Interviewer: The target is an HPr family phosphocarrier protein from Eubacteriales: MVSEKITVKNPSGLHLRPAGILSNIASKCVSDVTLVKGDKRVNPKSVLVLMAAGIKCGDEITVECSGETEADDLKTIIDAIASGLGE

The starting nanobody, numbered sequentially like the target, is: QVQLVESVGGLVQPGDSLRLSCAASGPTESIIAMAWFRQVPGKEREFVSHIFSSGYTRYADSVEGRFTISRDSAKRTVYLQMNTLAPEDTAAYYCAAATKFGFTWRSVSDYDSWGQGTLVTVSS

Predicted structure:
């Protein structure tokens, strides 16, 4: 398992269209992907679960990836969030 | 359409440094990321580095610690500072920009605008 922290900086956070974009990207990753905020553990491959998590602009989260391609998938998810998710 | 113009490359010796620049024009406010790729003769273009509009950067493992991507305050020009150059860094270097959302940001297909390329030769 590999992990990295990132602060969500896009205005909508992981809601609406940004959540859809992130879930699409996460669904293409082979690894198990988890977003961690405090006690919450969220599977970003489901847009509904992701939106229900309440992750907002300014929140710091940890992205965890576990699997054969975990290092590359971590980079993909981190870069997706860092890109602003269309905002 | 975003247009990209790279600086002139060069012929250098191992251990030397070289700085490349890439000026963007056109609808540059739509740029999500700018990147450098390189192509060694007989091989496919490979990712070197990218920088998002937020300032977040990423490097290929082969250049991390030696190369630095940066941009000016106007965010219309990106630079690649290449330090400790070695013969394996010899390649055509391409500037790229993305105005559409990419998947990995490390693939050629993630970028929709490209410069003409500039040759960097590190003599042996």
């Amino acid at each position: 398992m590999v992990s990295e922290k990132i602060t969500v900086k896009n205005p909508s956070g992981l809601h609406l269209r940004p959540a859809g974009i992130l879930s699409n990207i996460a669904s293409k990753c082979v690894s198990d992907v988890t977003l961690v905020k405090g006690d919450k553990r969220v599977n970003p491959k489901s847009v509904l679960v992701l939106m229900a998590a309440g992750i907002k602009c300014g929140d710091e989260i940890t992205v965890e990836c576990s699997g054969e391609t975990e290092a590359d998938d971590l980079k993909t998810i981190i870069d997706a969030i860092a890109s602003g998710l269309g905002e | 359409q975003v247009q990209l113009v790279e600086s002139v490359g060069g012929l250098v010796q191992p251990g030397d440094s070289l700085r490349l620049s890439c000026a963007a024009s056109g609808p540059t406010e739509s740029i999500i990321a700018m990147a450098w790729f390189r192509q060694v003769p007989g091989k496919e273009r490979e990712f070197v580095s990218h920088i998002f509009s937020s300032g977040y950067t990423r490097y290929a493992d082969s250049v991390e610690g030696r190369f630095t991507i940066s941009r000016d305050s106007a965010k219309r020009t990106v630079y690649l500072q290449m330090n400790t150059l070695a013969p394996e860094d010899t390649a055509a270097y391409y500037c790229a920009a993305a105005t559409k959302f990419g998947f990995t940001w490390r693939s050629v297909s993630d970028y929709d605008s490209w410069g003409q390329g500039t040759l960097v030769t590190v003599s042996s």

Designer: All structures and binding effects here are computed predictions, not laboratory measurements.

Interviewer: What does F101S/F103K do to the binder?

Designer: In CDR3, Phe101 rests against target Ile21, Ile25, Ser83 and Leu85, and Phe103 against target Ile25, Lys28 and Thr76. The mutant is predicted to bind more weakly and cannot be placed reliably. Polar side chains probably cover this hydrophobic patch poorly, though neither substitution is isolated.

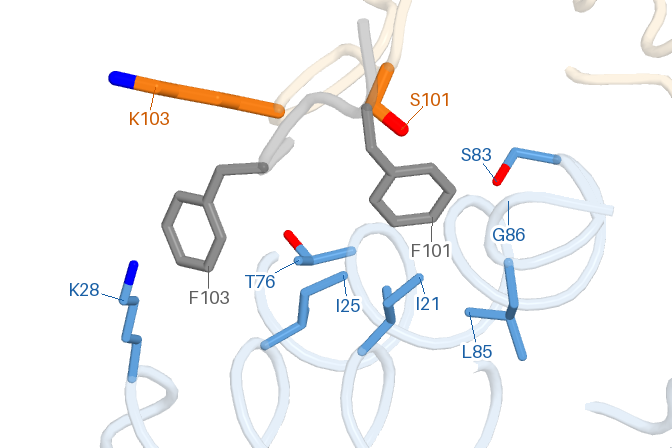
F101S/F103K near target Ile21, Ile25 and Lys28, with old side chains gray, new ones orange and target residues blue. Each close-up shows one of several predicted models, with close polar atoms joined by dashes; the discussion ignores those that don't recur across predictions.

Interviewer: And F52M, in CDR2?

Designer: Phe52 lies against target Asp79, Ala82 and Ser83. Methionine is expected to reduce affinity greatly. No dependable arrangement emerges, perhaps because a flexible chain cannot replace a flat ring on this helix.

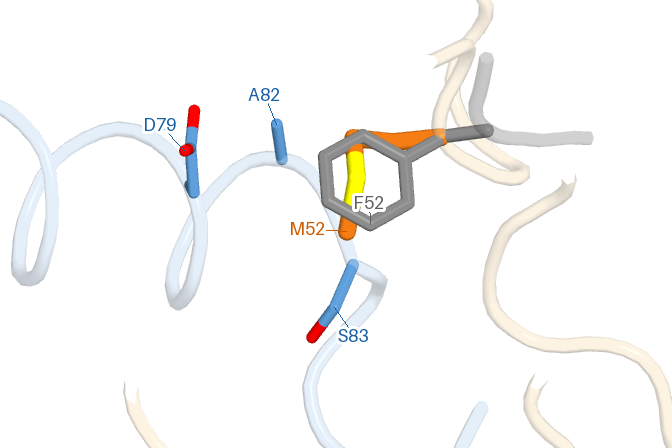
F52M beside target Asp79, Ala82 and Ser83.

Interviewer: What about S54T/F103Y?

Designer: Ser54, in CDR2, hydrogen-bonds to the backbone of target Ala82, while Phe103 meets target Ile25, Lys28 and Thr76. Predicted binding is essentially unchanged, so the parent sequence stays. Both conservative replacements preserve those contacts, and Thr54 also leans on Ala82.

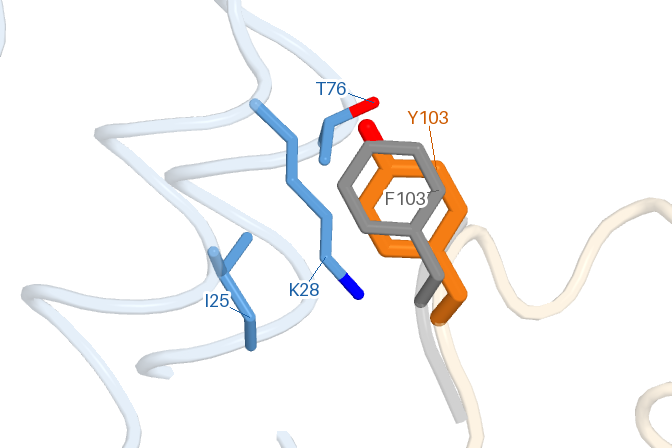
F103Y beside target Ile25, Lys28 and Thr76.

Interviewer: How does Y56W/R106G fare?

Designer: CDR2's Tyr56 touches target Ile78 and Ala82. CDR3's Arg106 forms a salt bridge with target Asp79, lies along Lys75, and hydrogen-bonds to Thr76 and the Asp72 backbone. The predicted loss is large, with no clear binding mode. Glycine cannot supply that network, but the bulkier tryptophan may also contribute.

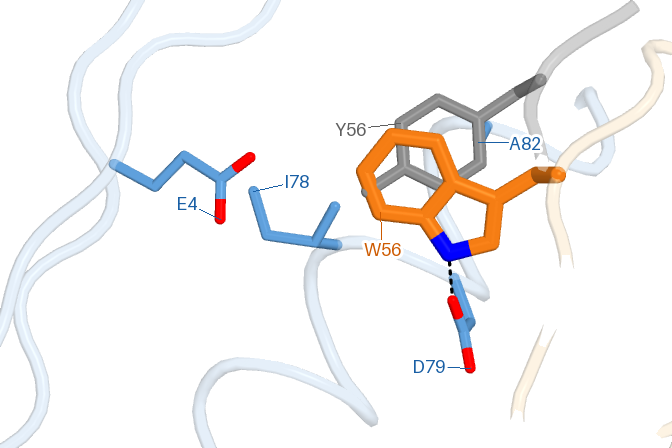
Y56W near target Ile78, Asp79 and Ala82.

Interviewer: What happens with W105L?

Designer: Trp105, in CDR3, presses on target Asp79 and Ser83. Leucine is expected to hurt, and the binder's placement becomes uncertain. The broad ring seems to provide support in this parent sequence.

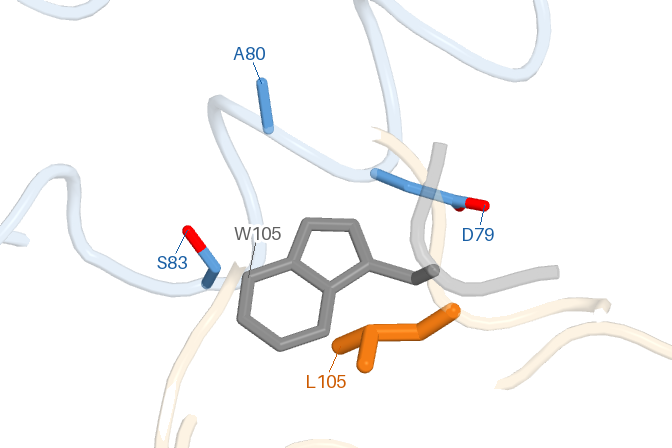
W105L near target Asp79, Ala80 and Ser83.

Interviewer: And F101Y?

Designer: Phe101 covers target Ile21, Ile25, Ser83 and Leu85. Affinity is expected to stay about the same, so the substitution is not kept. Tyr101 touches target Ile21, Leu85 and Gly86, apparently an even trade.

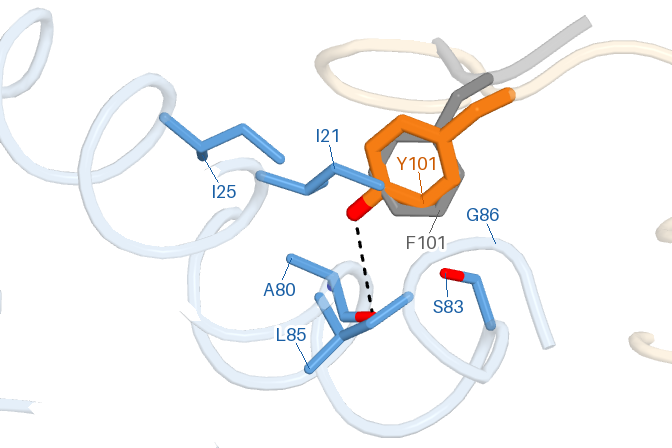
F101Y near target Ile21, Leu85 and Gly86.

Interviewer: What does R106N do?

Designer: Arg106 links target Asp72, Lys75, Thr76 and Asp79. This mutant is expected to be a much weaker binder and has no reliable placement. Asparagine probably lacks both the reach and the charge.

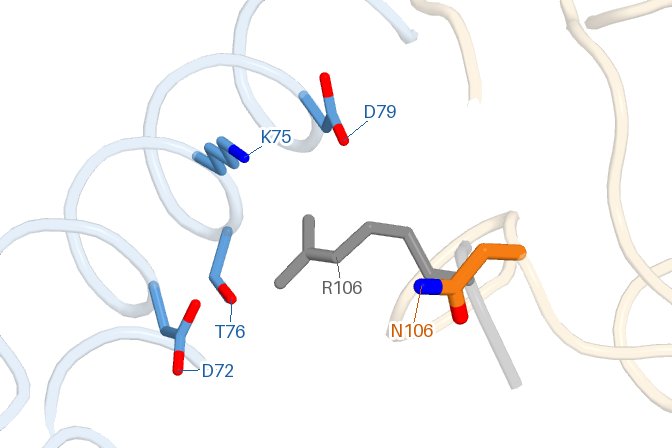
R106N with target Asp72, Lys75, Thr76 and Asp79.

Interviewer: How about F52Y?

Designer: Phe52 sits on target Asp79, Ala82 and Ser83. Adding a hydroxyl is expected to hurt badly. The complex is unresolved, so I can only infer that the site has no room for a polar ring tip.

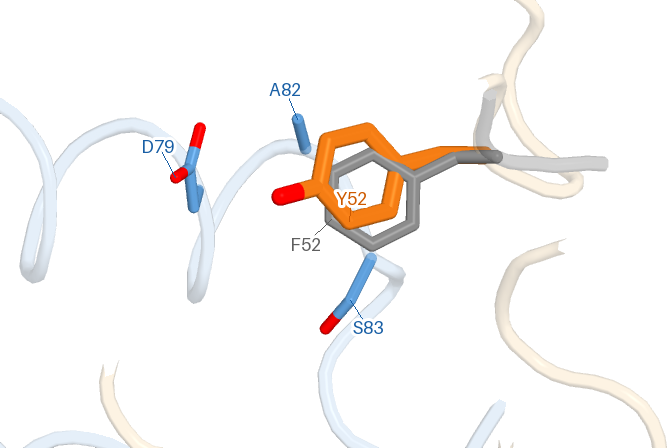
F52Y beside target Asp79, Ala82 and Ser83.

Interviewer: And H50G/F103Y/R106K together?

Designer: CDR2's His50 hydrogen-bonds to target Asp79, the salt-bridge partner of binder Arg106, and Phe103 meets target Ile25, Lys28 and Thr76. The mutant is predicted to bind far more weakly, without a trustworthy orientation. Since F103Y appears tolerated earlier, suspicion falls on the other substitutions, singly or together.

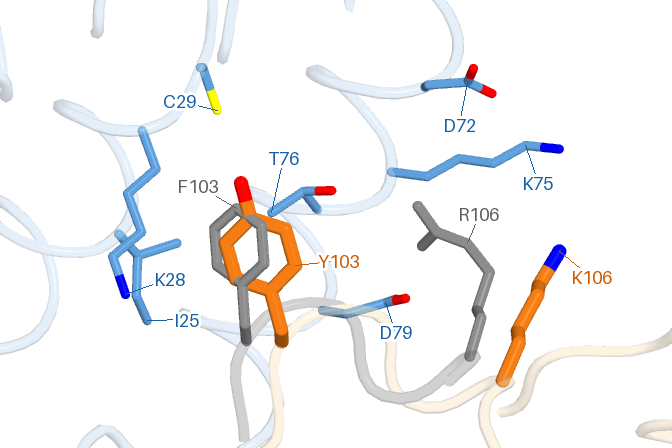
F103Y/R106K near target Ile25, Lys28, Thr76 and Asp79.

Interviewer: What about S54N/F101Y/T104S?

Designer: Ser54 bonds to the target's Ala82 backbone, Phe101 covers the patch around target Ile21, and CDR3's Thr104 grazes target Thr76 and Asp79. This is a predicted gain and becomes the parent sequence.

Asn54 keeps the bond, Ser104 stays peripheral, and Tyr101 hydrogen-bonds to the target's Gly86 backbone. Binder Phe52, Tyr56 and Trp105 lose contact with target Ala82, Ile78 and Asp79, respectively. The new bond may help, but F101Y alone is neutral, so credit goes to the combination.

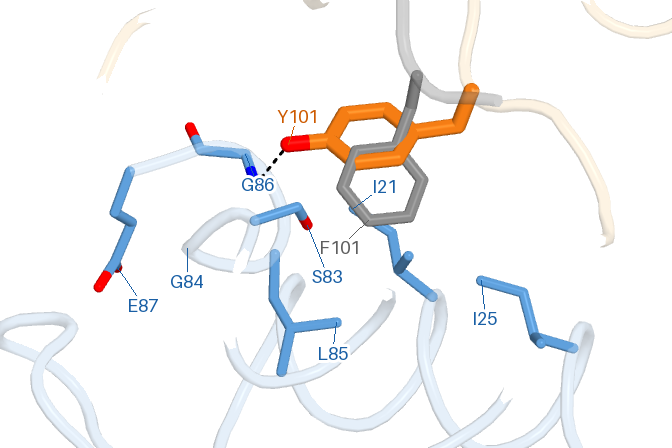
F101Y near target Ile21, Leu85 and Gly86.

Interviewer: How does N54I compare with that?

Designer: Asn54 hydrogen-bonds to the target's Ala82 backbone. Isoleucine is expected to reduce affinity. It only rests against Ala82, and binder Tyr101 leaves target Leu85. Binder Phe52 and Tyr56 gain contacts, including a Tyr56 bond to target Glu4, but these apparently cannot compensate.

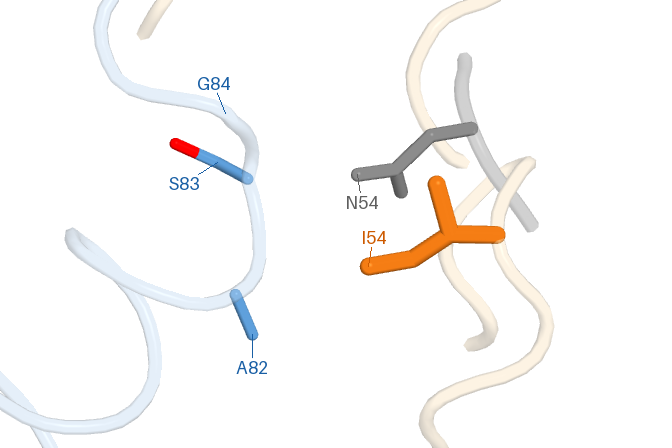
N54I beside target Ala82, Ser83 and Gly84.

Interviewer: And R106E?

Designer: Arg106 still spans target Asp72 to Asp79. The predicted loss is large, leaving no settled complex. Glutamate probably repels those aspartates.

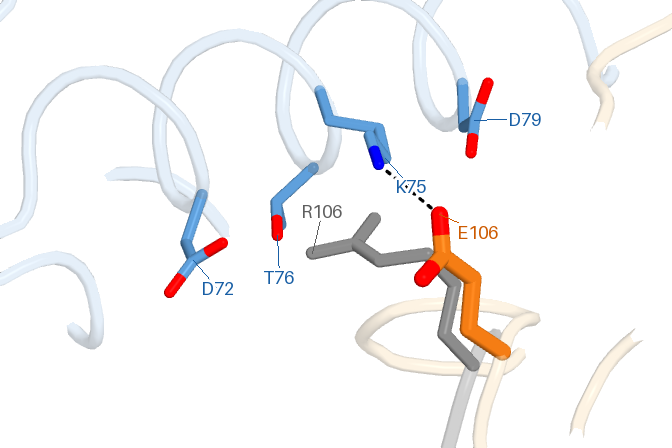
R106E with target Asp72, Lys75, Thr76 and Asp79.

Interviewer: What does K100D/S109E do?

Designer: Neither Lys100 nor Ser109, both in CDR3, touches the target consistently. The mutant is predicted to bind more tightly and becomes the parent sequence. The new acidic residues make no lasting contact either, so contacts do not explain the result.

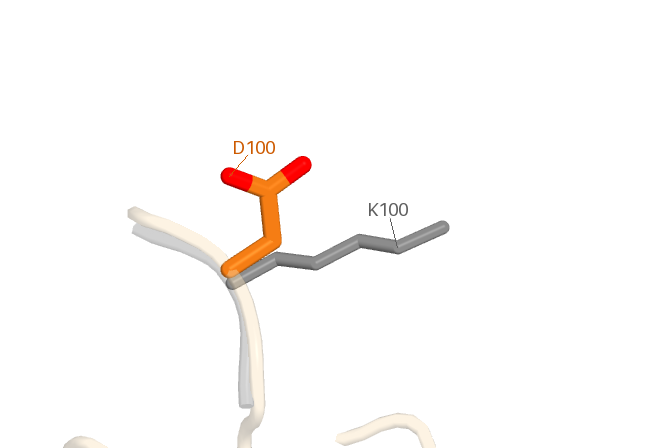
K100D, with no target residue close enough to draw.

Interviewer: How about F52Y/R106D?

Designer: Phe52 now touches target Asp79 and Ser83, and Arg106 retains its network around target Asp79. The pair is expected to reduce affinity sharply, with no dependable placement. An ill-fitting hydroxyl and charge repulsion could both contribute.

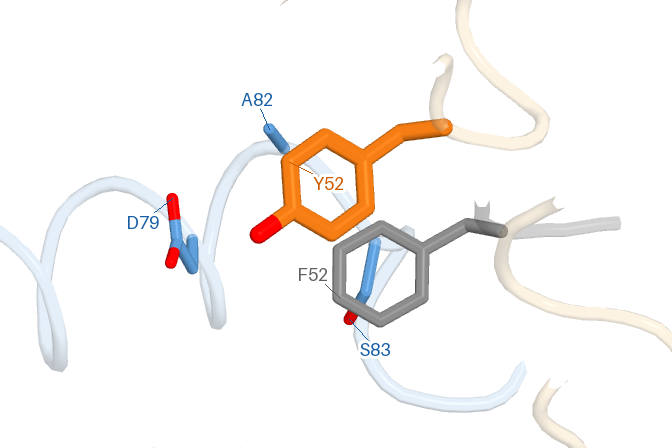
F52Y near target Asp79, Ala82 and Ser83.

Interviewer: And Y56K/Y101W/R106P?

Designer: Tyr56 now bonds to target Asp79 and touches Ala82, Tyr101 meets target Ile21, Leu85 and Gly86, and Arg106 pairs with target Asp79. This is expected to be a far weaker binder, of uncertain orientation. Proline removes the salt bridge and may distort the loop, but the substitutions' effects cannot be separated.

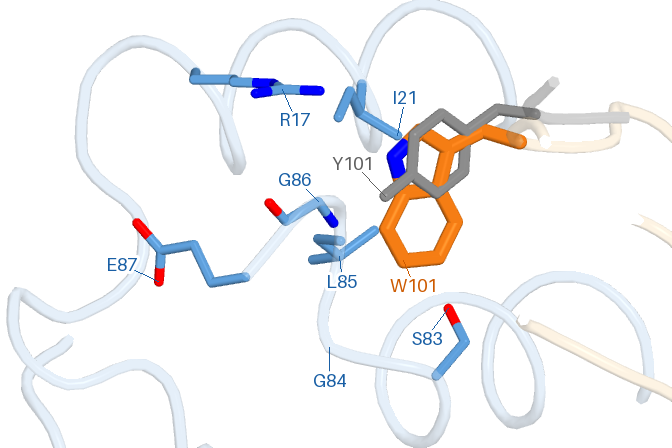
Y101W near target Ile21, Leu85 and Gly86.

Interviewer: What does R106E do in this parent sequence?

Designer: Arg106 holds the same target residues, Asp72, Lys75, Thr76 and Asp79. Reversing its charge is again expected to hurt greatly, and no clear complex forms in the prediction. Lost bonds and repulsion remain the likely causes.

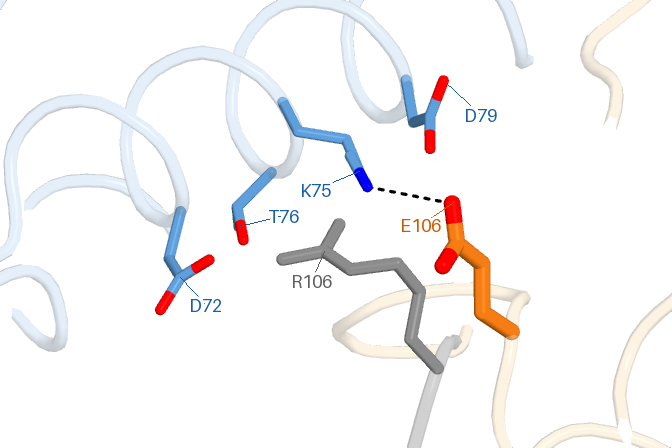
R106E beside target Asp72, Lys75, Thr76 and Asp79.

Interviewer: And W105L in this parent sequence?

Designer: Here Trp105 has no persistent target contact. Leucine is expected to enhance affinity greatly, and it is carried forward. Leu105 has no lasting contact either, but binder Asn54 now touches target Ser83. Binder Tyr101 gains target Ile25 and a hydrogen bond to Ser83, while no longer resting on Gly86.

The same substitution is a predicted loss when the tryptophan touches the target. Once that role is gone, a smaller residue may let its neighbors settle closer.

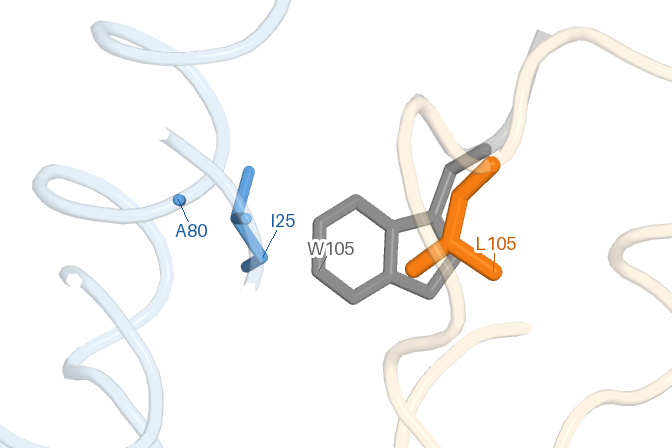
W105L near target Ile25 and Ala80.

Interviewer: What about S104V?

Designer: Ser104 now sits against target Thr76. The mutant is predicted to bind much more weakly. Valine keeps that contact, but binder His50 and Tyr101 lose their bonds to target Asp79 and Gly86, and binder Phe103 leaves target Cys29. Threonine, also branched, is accommodated in the starting design, so the missing hydroxyl may be what unsettles the loop.

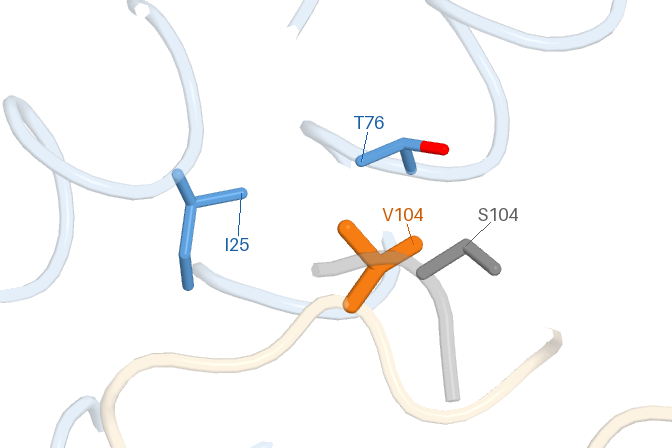
S104V near target Ile25 and Thr76.

Interviewer: Which design is best overall?

Designer: S54N/K100D/F101Y/T104S/W105L/S109E is expected to be a much stronger binder than the start, with a confidently modelled interface. Its sequence is: QVQLVESVGGLVQPGDSLRLSCAASGPTESIIAMAWFRQVPGKEREFVSHIFSNGYTRYADSVEGRFTISRDSAKRTVYLQMNTLAPEDTAAYYCAAATDYGFSLRSVEDYDSWGQGTLVTVSS

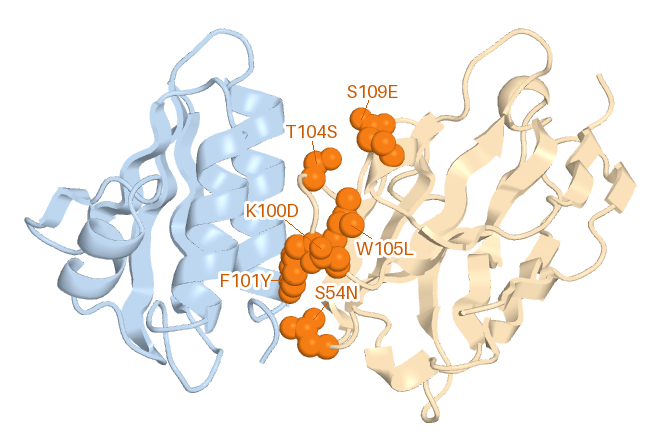
The final complex, with target pale blue, binder pale orange and side chains that differ from the start as orange spheres.

Interviewer: What does this target want from a binder?

Designer: The predictions favor surrounding target Asp79 with salt bridges from binder Arg58 and Arg106, hydrogen bonds from His50 and Tyr56, and the plain ring of Phe52. They also favor aromatic residues at binder positions 101 and 103, the first covering target Ile21, Ile25 and Leu85, the second target Lys28, Cys29 and Thr76.

On the binder, position 54 suits a side chain that can hydrogen-bond to the target backbone, and 104 a small hydroxyl-bearing one. Acidic residues at 100 and 109 are favored as a pair, and leucine at 105 only in the background where tryptophan has lost its contacts.

The predictions argue against replacing binder Arg106 or Phe52, putting hydrophobic residues at 54 or 104, or removing the rings at 101 and 103 together.